A tryptophan on a strand of adenylyl-sulfate kinase marks the site where this nanobody is modelled to bind, a surface that also takes in loops and an acidic helical stretch. All structures and binding effects here are assessed in silico, not measured.

Target: MKGATIWFTGLPCSGKTTVADKVYNILKERGYKVERLDGDIIRKSPISKDLGFSKEDRRKNLERVAFIAKLLSRNDVIVLATFVSPYNEIRRDIKEIIGPDRFHLVWTRCPVEVCIERDVKGMYKKALAGEIQNFTGIDDPFEEPTDPAADLILDTDKEDIDESVEKVLAYMKRRGLIE

Starting nanobody: QVQLQESGGGLVQAGGSLRLSCAASGSTLYRYAVGWYRQAPGKEREFVAGIIASTLTKYADSVKGRFTISRDNAKNTVYLQMNSLKPEDTAVYYCAVMKLEYSRPISFREENMDYWGQGTQVTVSS

Here is the predicted structure of the unmutated complex.
Amino acid sequence: MKGATIWFTGLPCSGKTTVADKVYNILKERGYKVERLDGDIIRKSPISKDLGFSKEDRRKNLERVAFIAKLLSRNDVIVLATFVSPYNEIRRDIKEIIGPDRFHLVWTRCPVEVCIERDVKGMYKKALAGEIQNFTGIDDPFEEPTDPAADLILDTDKEDIDESVEKVLAYMKRRGLIE
Amino acid sequence: QVQLQESGGGLVQAGGSLRLSCAASGSTLYRYAVGWYRQAPGKEREFVAGIIASTLTKYADSVKGRFTISRDNAKNTVYLQMNSLKPEDTAVYYCAVMKLEYSRPISFREENMDYWGQGTQVTVSS
């Protein structure tokens, strides 16, 4: 089985982690080698615990993660990565690092007002109050994926979790990543 | 295009209350960040309160605890409940909106607002 990275991009609270975690559990139960790379976990690990939240440090974090995804993917691991990754430039860099033929961009497309409604941790509230800087969806923009374009778009405000999960699995079958 | 119509202004004695309404036509306010602003004579216009989605609110320090912003999506209307009014609250109050878009940071700075209402006068007497 060929390894690859499924990279989920989208606003905070757009459903990236929820979809990726369910896909992960399904693939793991089916016997695939699969790994989750999640922003919160990576930030608390030796990989990125030295980094702050400046634009430069956020870029460094994503480059480190992309390198890890590269190593895993070339060793026949399916990587499910969940990061806001808000700019086309950084997505291009991530794709180049991982390898264009092993990189698959999935956009959890969800309007910001819906993401705000889902914000159980109150992160949008803290950002609006100025307690968090450079927060995507408040004081930092999210660029729609255009270059690279998303390989799959999930309209998570219009579909339930199971529909989104099935779309990811169907995509992976079409690309020969799973059976 | 959205049109905004404020109402509910008037004369009130200090300590009193008023409720301002900002009714919209042409588009749903849910897709906008909605702000209230005020301009006293001879002063610059200042932010008073804002609401995004159903419940995400922000208030200027000078009105916190006294003013409450809310919305009624069925009526496509945003309200500003003003309690414990003071003479320094005397101003023309404006409703303004900023369209919510992926590539656009959310800000209540007045230069970022896309559409403005005509304003409603609030006068608080001693």

Numbering is sequential along each chain, not an antibody scheme. The nanobody's CDR2 faces the target's helical Glu113, Ile116, Glu117 and Leu128, while CDR3 follows the target loop around Phe142 and reaches the tryptophan, Trp107. Each mutant is built from and compared with the reference, the best design so far.

What do A53Y and L100V do together? The nanobody's Ala53 rests against target Glu113, Ile116 and Glu117, and its Leu100 against Val112 and Glu113.

Result: a large predicted loss, with no reliable pose. Tyrosine may be too big to sit so close to the helix, though shortening position 100 could also contribute.

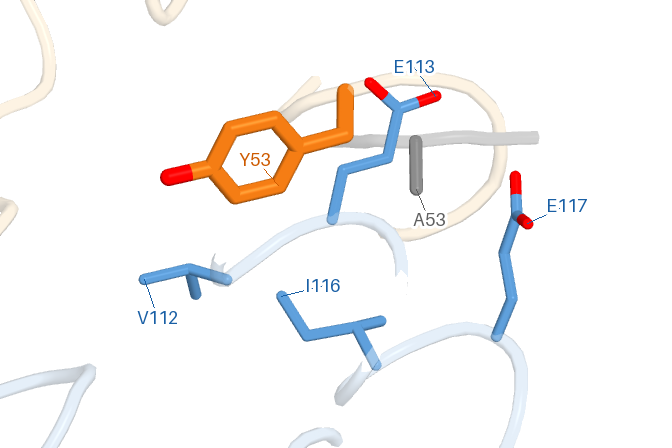
A53Y beside target Val112, Glu113, Ile116 and Glu117, with the old side chain gray, the new one orange and target residues blue. Each close-up shows one of several predicted models, with close polar atoms joined by dashes; only those that persist from model to model count as bonds in the text.

How about S54T with S103G? The nanobody's Ser54 hydrogen-bonds to target Glu117, and its Ser103 pairs backbone to backbone with target Phe142.

Result: the mutant outperforms in silico and becomes the reference. Both positions keep their bonds. The nanobody's Tyr102 gains a hydrogen bond to target Trp107, giving up contact with Pro111 and its backbone bond to Phe142. Glycine's flexibility may let the ring resettle, but neither edit is isolated.

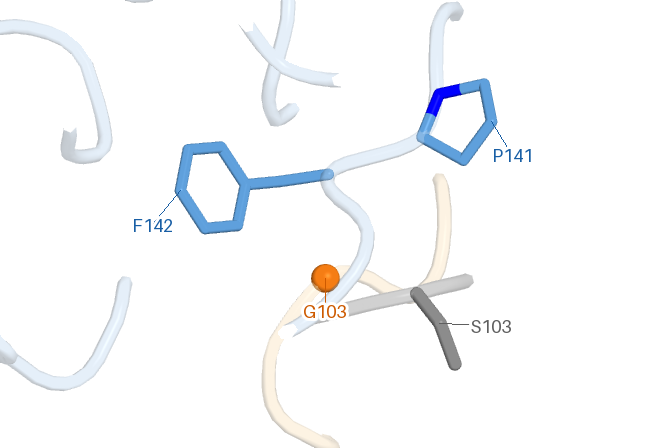
S103G beside target Pro141 and Phe142.

What happens with Y30R and Y102P? The nanobody's Tyr30, in CDR1, only grazes target Glu113. Its Tyr102 nestles among target Leu11, Trp107, Cys110, Phe142 and Glu144.

Result: binding is predicted to be severely impaired, and the nanobody cannot be placed with confidence. Proline removes the aromatic ring and constrains the backbone, making it the likelier cause.

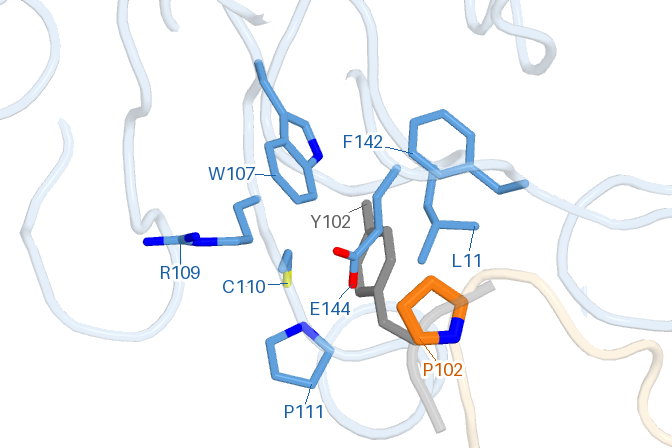
Y102P among target Leu11, Trp107, Phe142 and Glu144.

How do T55I and L56Q fare? In CDR2, Thr55 brushes target Glu117, while Leu56 lies against target Ile116, Tyr124, Lys125 and Leu128.

Result: the pair underperforms badly in silico, leaving the pose uncertain. A polar amide may suit this largely hydrophobic patch poorly, or isoleucine may crowd the loop.

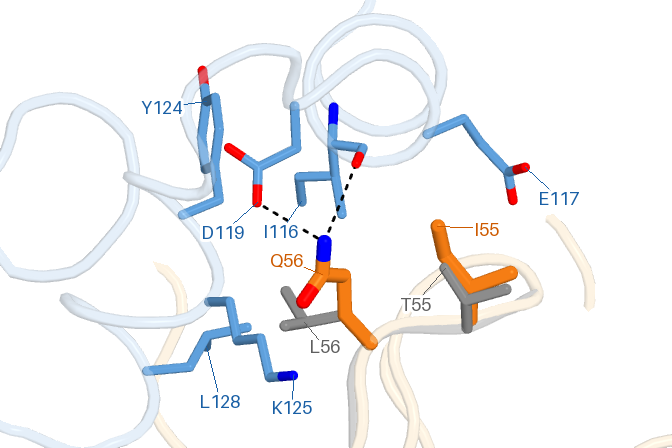
L56Q and T55I near target Ile116, Glu117, Tyr124 and Leu128.

What comes of Y102W with G103S? The nanobody's Tyr102 hydrogen-bonds to target Trp107, and its Gly103 to the backbone of Phe142.

Result: a predicted loss. Trp102 still contacts target Leu11, Trp107 and Glu144, trades packing against Cys110 and Phe142 for Arg109 and Pro111, and joins Ser103 in bonding to the Phe142 backbone. The hydrogen bond to Trp107 disappears, as does contact between nanobody Phe108 and target Leu128. The larger ring seems to fit less well.

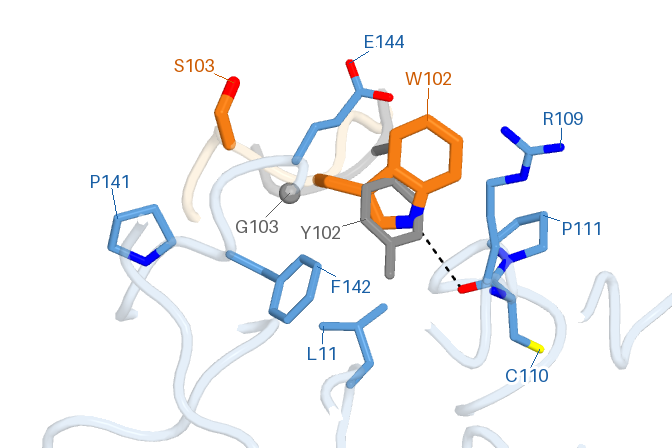
Y102W and G103S near target Leu11, Arg109, Pro111 and Phe142.

And if G103S accompanies A53I? The nanobody's Ala53 sits against target Glu113 and Glu117, while its Gly103 holds the Phe142 backbone.

Result: the predicted loss is large, and no dependable pose emerges. The starting design accommodates serine at 103, so suspicion falls on extra bulk at 53, as with tyrosine earlier.

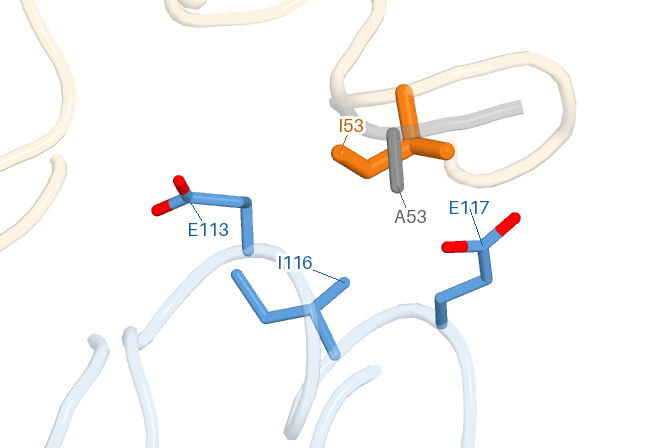
A53I beside target Glu113, Ile116 and Glu117.

What is the effect of Y102D and F108M? In CDR3, Tyr102 lies against target Leu11, Trp107 and their neighbors, and Phe108 against target Leu128.

Result: the mutant falls far below the reference in silico, without a trustworthy pose. Aspartate would replace a ring with a negative charge near target Glu144, a plausible penalty, though methionine's share is unknown.

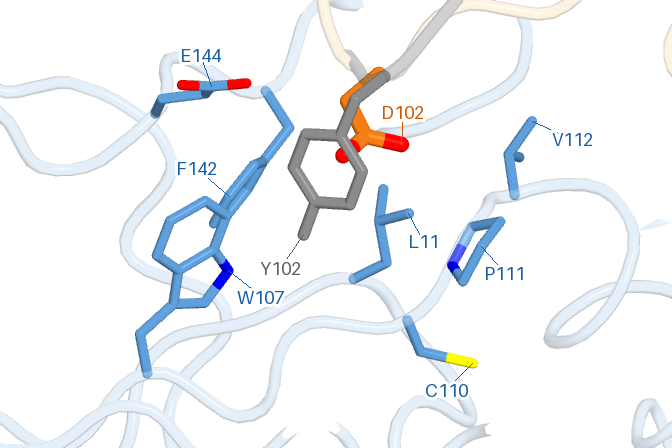
Y102D among target Leu11, Trp107, Phe142 and Glu144.

Where do Y30L and R104Q lead? The nanobody's Tyr30 and Arg104 make only glancing contact, with target Glu113 and Gly137 respectively.

Result: a predicted gain, and both edits join the reference. The new side chains remain just as peripheral, and nanobody Ile52 loses its packing against target Leu128. The contacts do not explain the improvement.

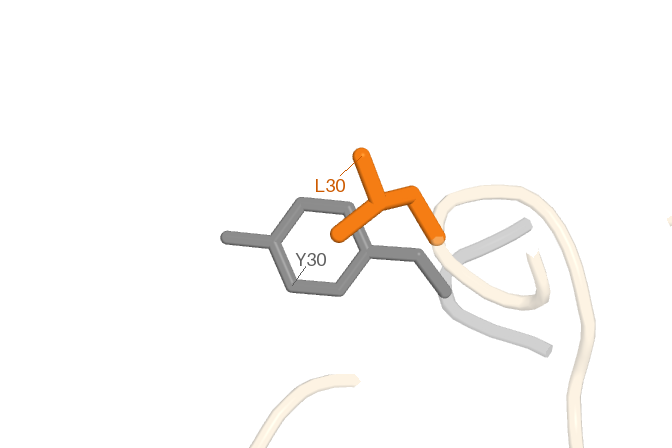
Y30L, with no target residue close enough to be drawn.

What about L56F with P105Y? The nanobody's Leu56 covers the target patch around Tyr124 and Leu128, and its Pro105 rests on target Asp139 and Pro141.

Result: these edits are predicted to impair binding sharply, and the complex cannot be modelled reliably. Either aromatic ring may be too bulky, and losing proline may also loosen CDR3.

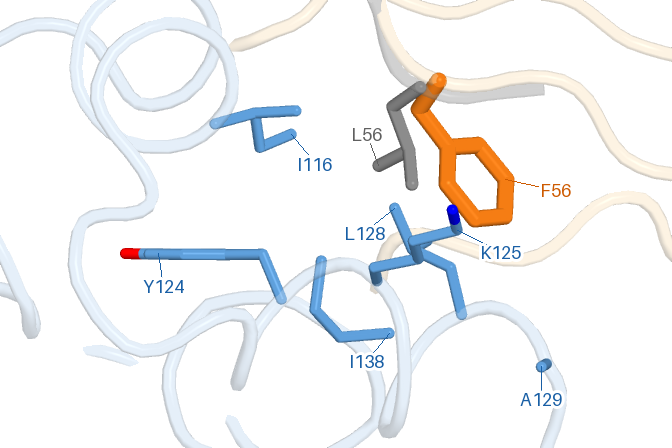
L56F near target Ile116, Tyr124, Lys125 and Leu128.

How does the design respond to T54D and G103N? Its Thr54 hydrogen-bonds to target Glu117, and its Gly103 to the Phe142 backbone.

Result: it underperforms by a wide margin in silico. Both positions lose their bonds, although nanobody Ile52 regains target Leu128. Asp54 puts a negative charge beside Glu117, and Asn103 merely skims Pro141 and Phe142. Charge repulsion and broken backbone pairing probably both matter.

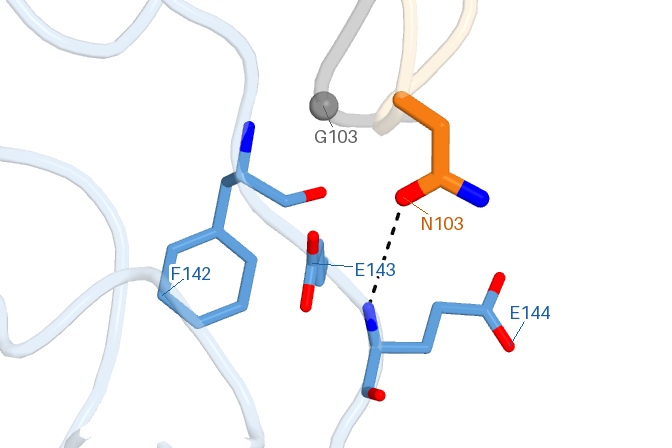
G103N beside target Phe142, Glu143 and Glu144.

What follows from T57I and G103D? The nanobody's Thr57 scarcely reaches target Leu128, while its Gly103 pairs with Phe142.

Result: a steep predicted loss. Ile57 stays marginal, and Asp103 loses the backbone bond. Nanobody Tyr102 recovers its Pro111 contact and Phe142 backbone bond but drops its hydrogen bond to Trp107. Aspartate may unsettle CDR3 against this already acidic target loop.

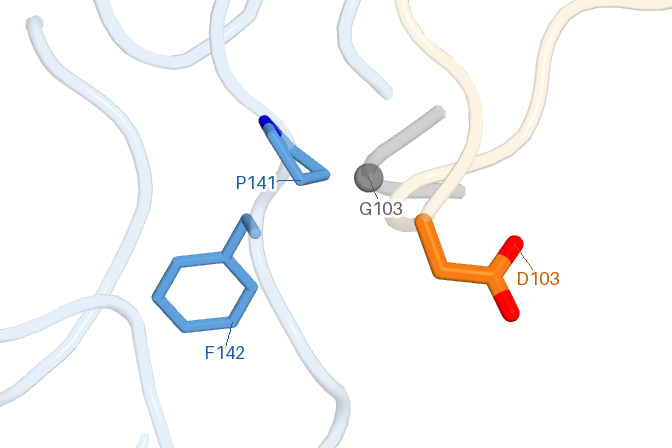
G103D beside target Pro141 and Phe142.

What do P105A and I106Y change? In CDR3, Pro105 contacts target Asp139 and Pro141, while Ile106 touches target Val112 and pairs with the backbone of Ile138.

Result: predicted binding drops heavily, with no convincing pose. Alanine may relax the loop's shape, and tyrosine may not fit where isoleucine does.

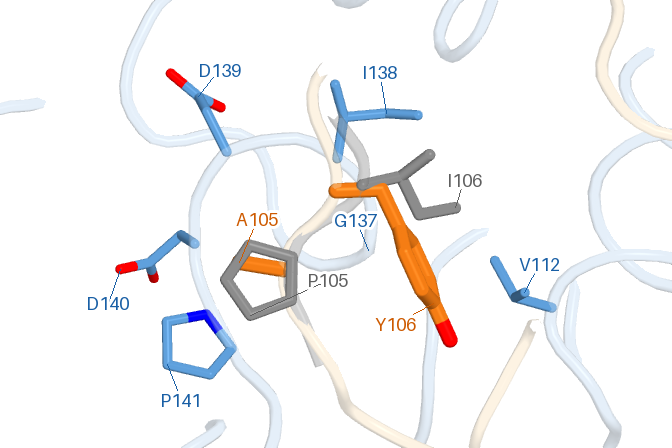
P105A and I106Y near target Val112, Ile138, Asp139 and Pro141.

How do T55V and L56G compare with the reference? The nanobody's Thr55 now hydrogen-bonds to target Glu117, and its Leu56 still meets Ile116, Tyr124, Lys125 and Leu128.

Result: they are predicted to improve binding and are carried into a new reference. Val55 trades the hydrogen bond for packing against Ile116, while Gly56 makes little contact. Nanobody Ile52 and Thr54 gain packing against Leu128 and Glu117 respectively, whereas its Lys58 loses Leu128 and its Leu100 loses Val112. Removing leucine may let CDR2 resettle, with valine supplying hydrophobic contact, but the two effects cannot be separated.

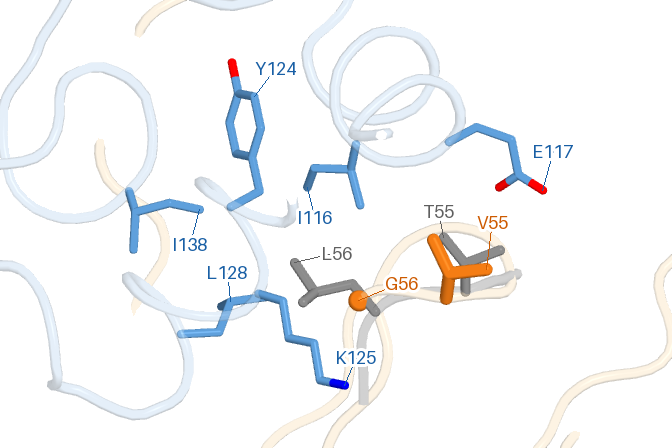
L56G and T55V near target Ile116, Glu117, Tyr124 and Leu128.

What if Y102H is paired with G103S? The nanobody's Tyr102 contacts target Leu11, Phe142 and Glu144 and hydrogen-bonds to Trp107, and its Gly103 bonds to Phe142.

Result: the mutant strongly underperforms in silico. His102 retains only packing against Trp107 and Glu144, and Ser103 lacks the backbone bond, although nanobody Leu100 and Ile106 gain packing against target Val112 and Ile138. Histidine is probably too short to stand in for tyrosine. Serine makes that bond in earlier designs, so its effect may depend on its neighbors.

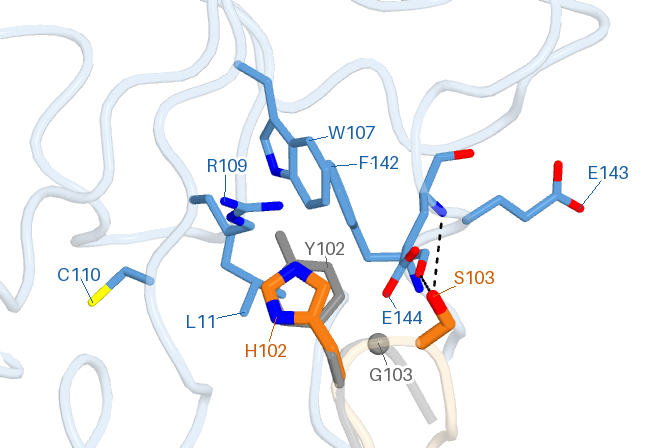
Y102H and G103S near target Leu11, Trp107, Phe142 and Glu144.

How does T57W play out with Y102L? The nanobody's Thr57 is at the fringe of target Leu128, and its Tyr102 lies against Leu11 and Trp107.

Result: a major predicted loss, and the placement is uncertain. Leucine is hydrophobic but offers neither a flat ring nor a hydroxyl, which may be the problem. The bulky tryptophan could also interfere.

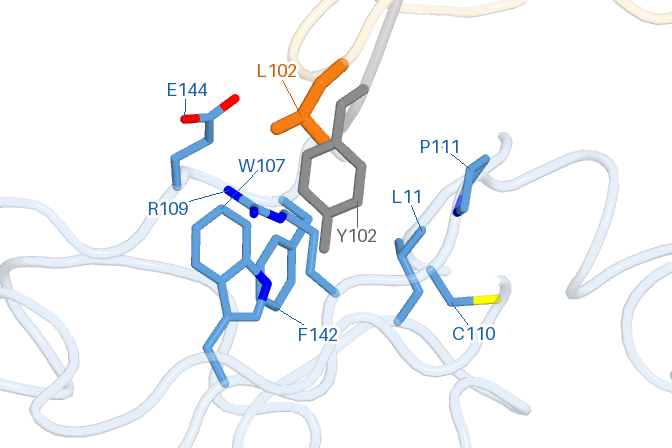
Y102L laid onto the earlier design's pose, near target Leu11, Trp107, Phe142 and Glu144.

What do L100W and P105T bring? The nanobody's Leu100 leans on target Glu113, and its Pro105 on Asp139 and Pro141.

Result: the pair is predicted to impair binding greatly and yields no reliable pose. Tryptophan may crowd the helix, and threonine lacks proline's rigidity.

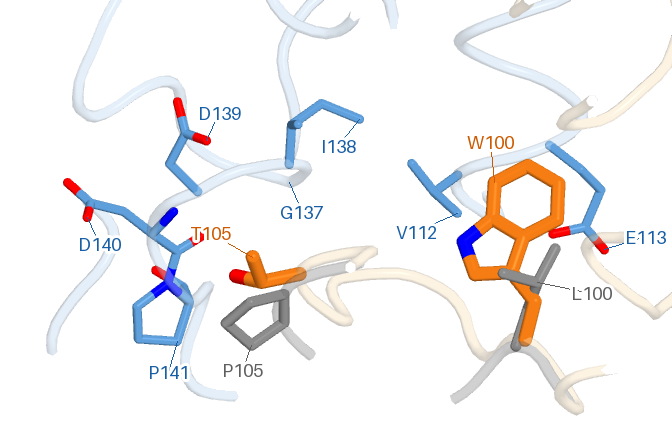
L100W and P105T laid onto the earlier design's pose, near target Val112, Glu113, Asp139 and Pro141.

The best design overall carries Y30L, S54T, T55V, L56G, S103G and R104Q. It far outperforms the start in silico, and its interface is predicted with confidence.

Final nanobody: QVQLQESGGGLVQAGGSLRLSCAASGSTLLRYAVGWYRQAPGKEREFVAGIIATVGTKYADSVKGRFTISRDNAKNTVYLQMNSLKPEDTAVYYCAVMKLEYGQPISFREENMDYWGQGTQVTVSS

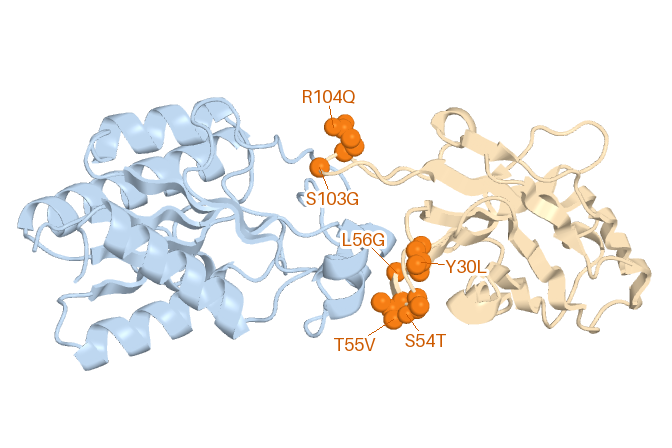
The whole final complex, with the target pale blue, the nanobody pale orange and side chains that differ from the start as orange spheres.

In CDR3, the predictions favor tyrosine at 102, with its ring against target Leu11, Trp107, Phe142 and Glu144 and a hydrogen bond to Trp107. Beside it they favor glycine at 103, paired with the target's Phe142 backbone. The nanobody's Leu100, Pro105 and Ile106 supply nonpolar packing, and Ile106 adds a backbone bond to target Ile138.

In CDR2, they favor a small residue at 53, a neutral hydrogen-bond donor at 54 for target Glu117, and valine at 55 together with glycine at 56. The nanobody's Ile52 and Val55 cover target Ile116, while its unedited Arg31, in CDR1, forms a salt bridge with target Glu113.

The predictions argue against bulk at 53, acidic side chains at 54, 102 or 103, asparagine at 103, glutamine or phenylalanine at 56, large aromatics at 100 or 106, and replacing the nanobody's Tyr102 or Pro105. Because the edits come in pairs, each of these single-position preferences remains an inference.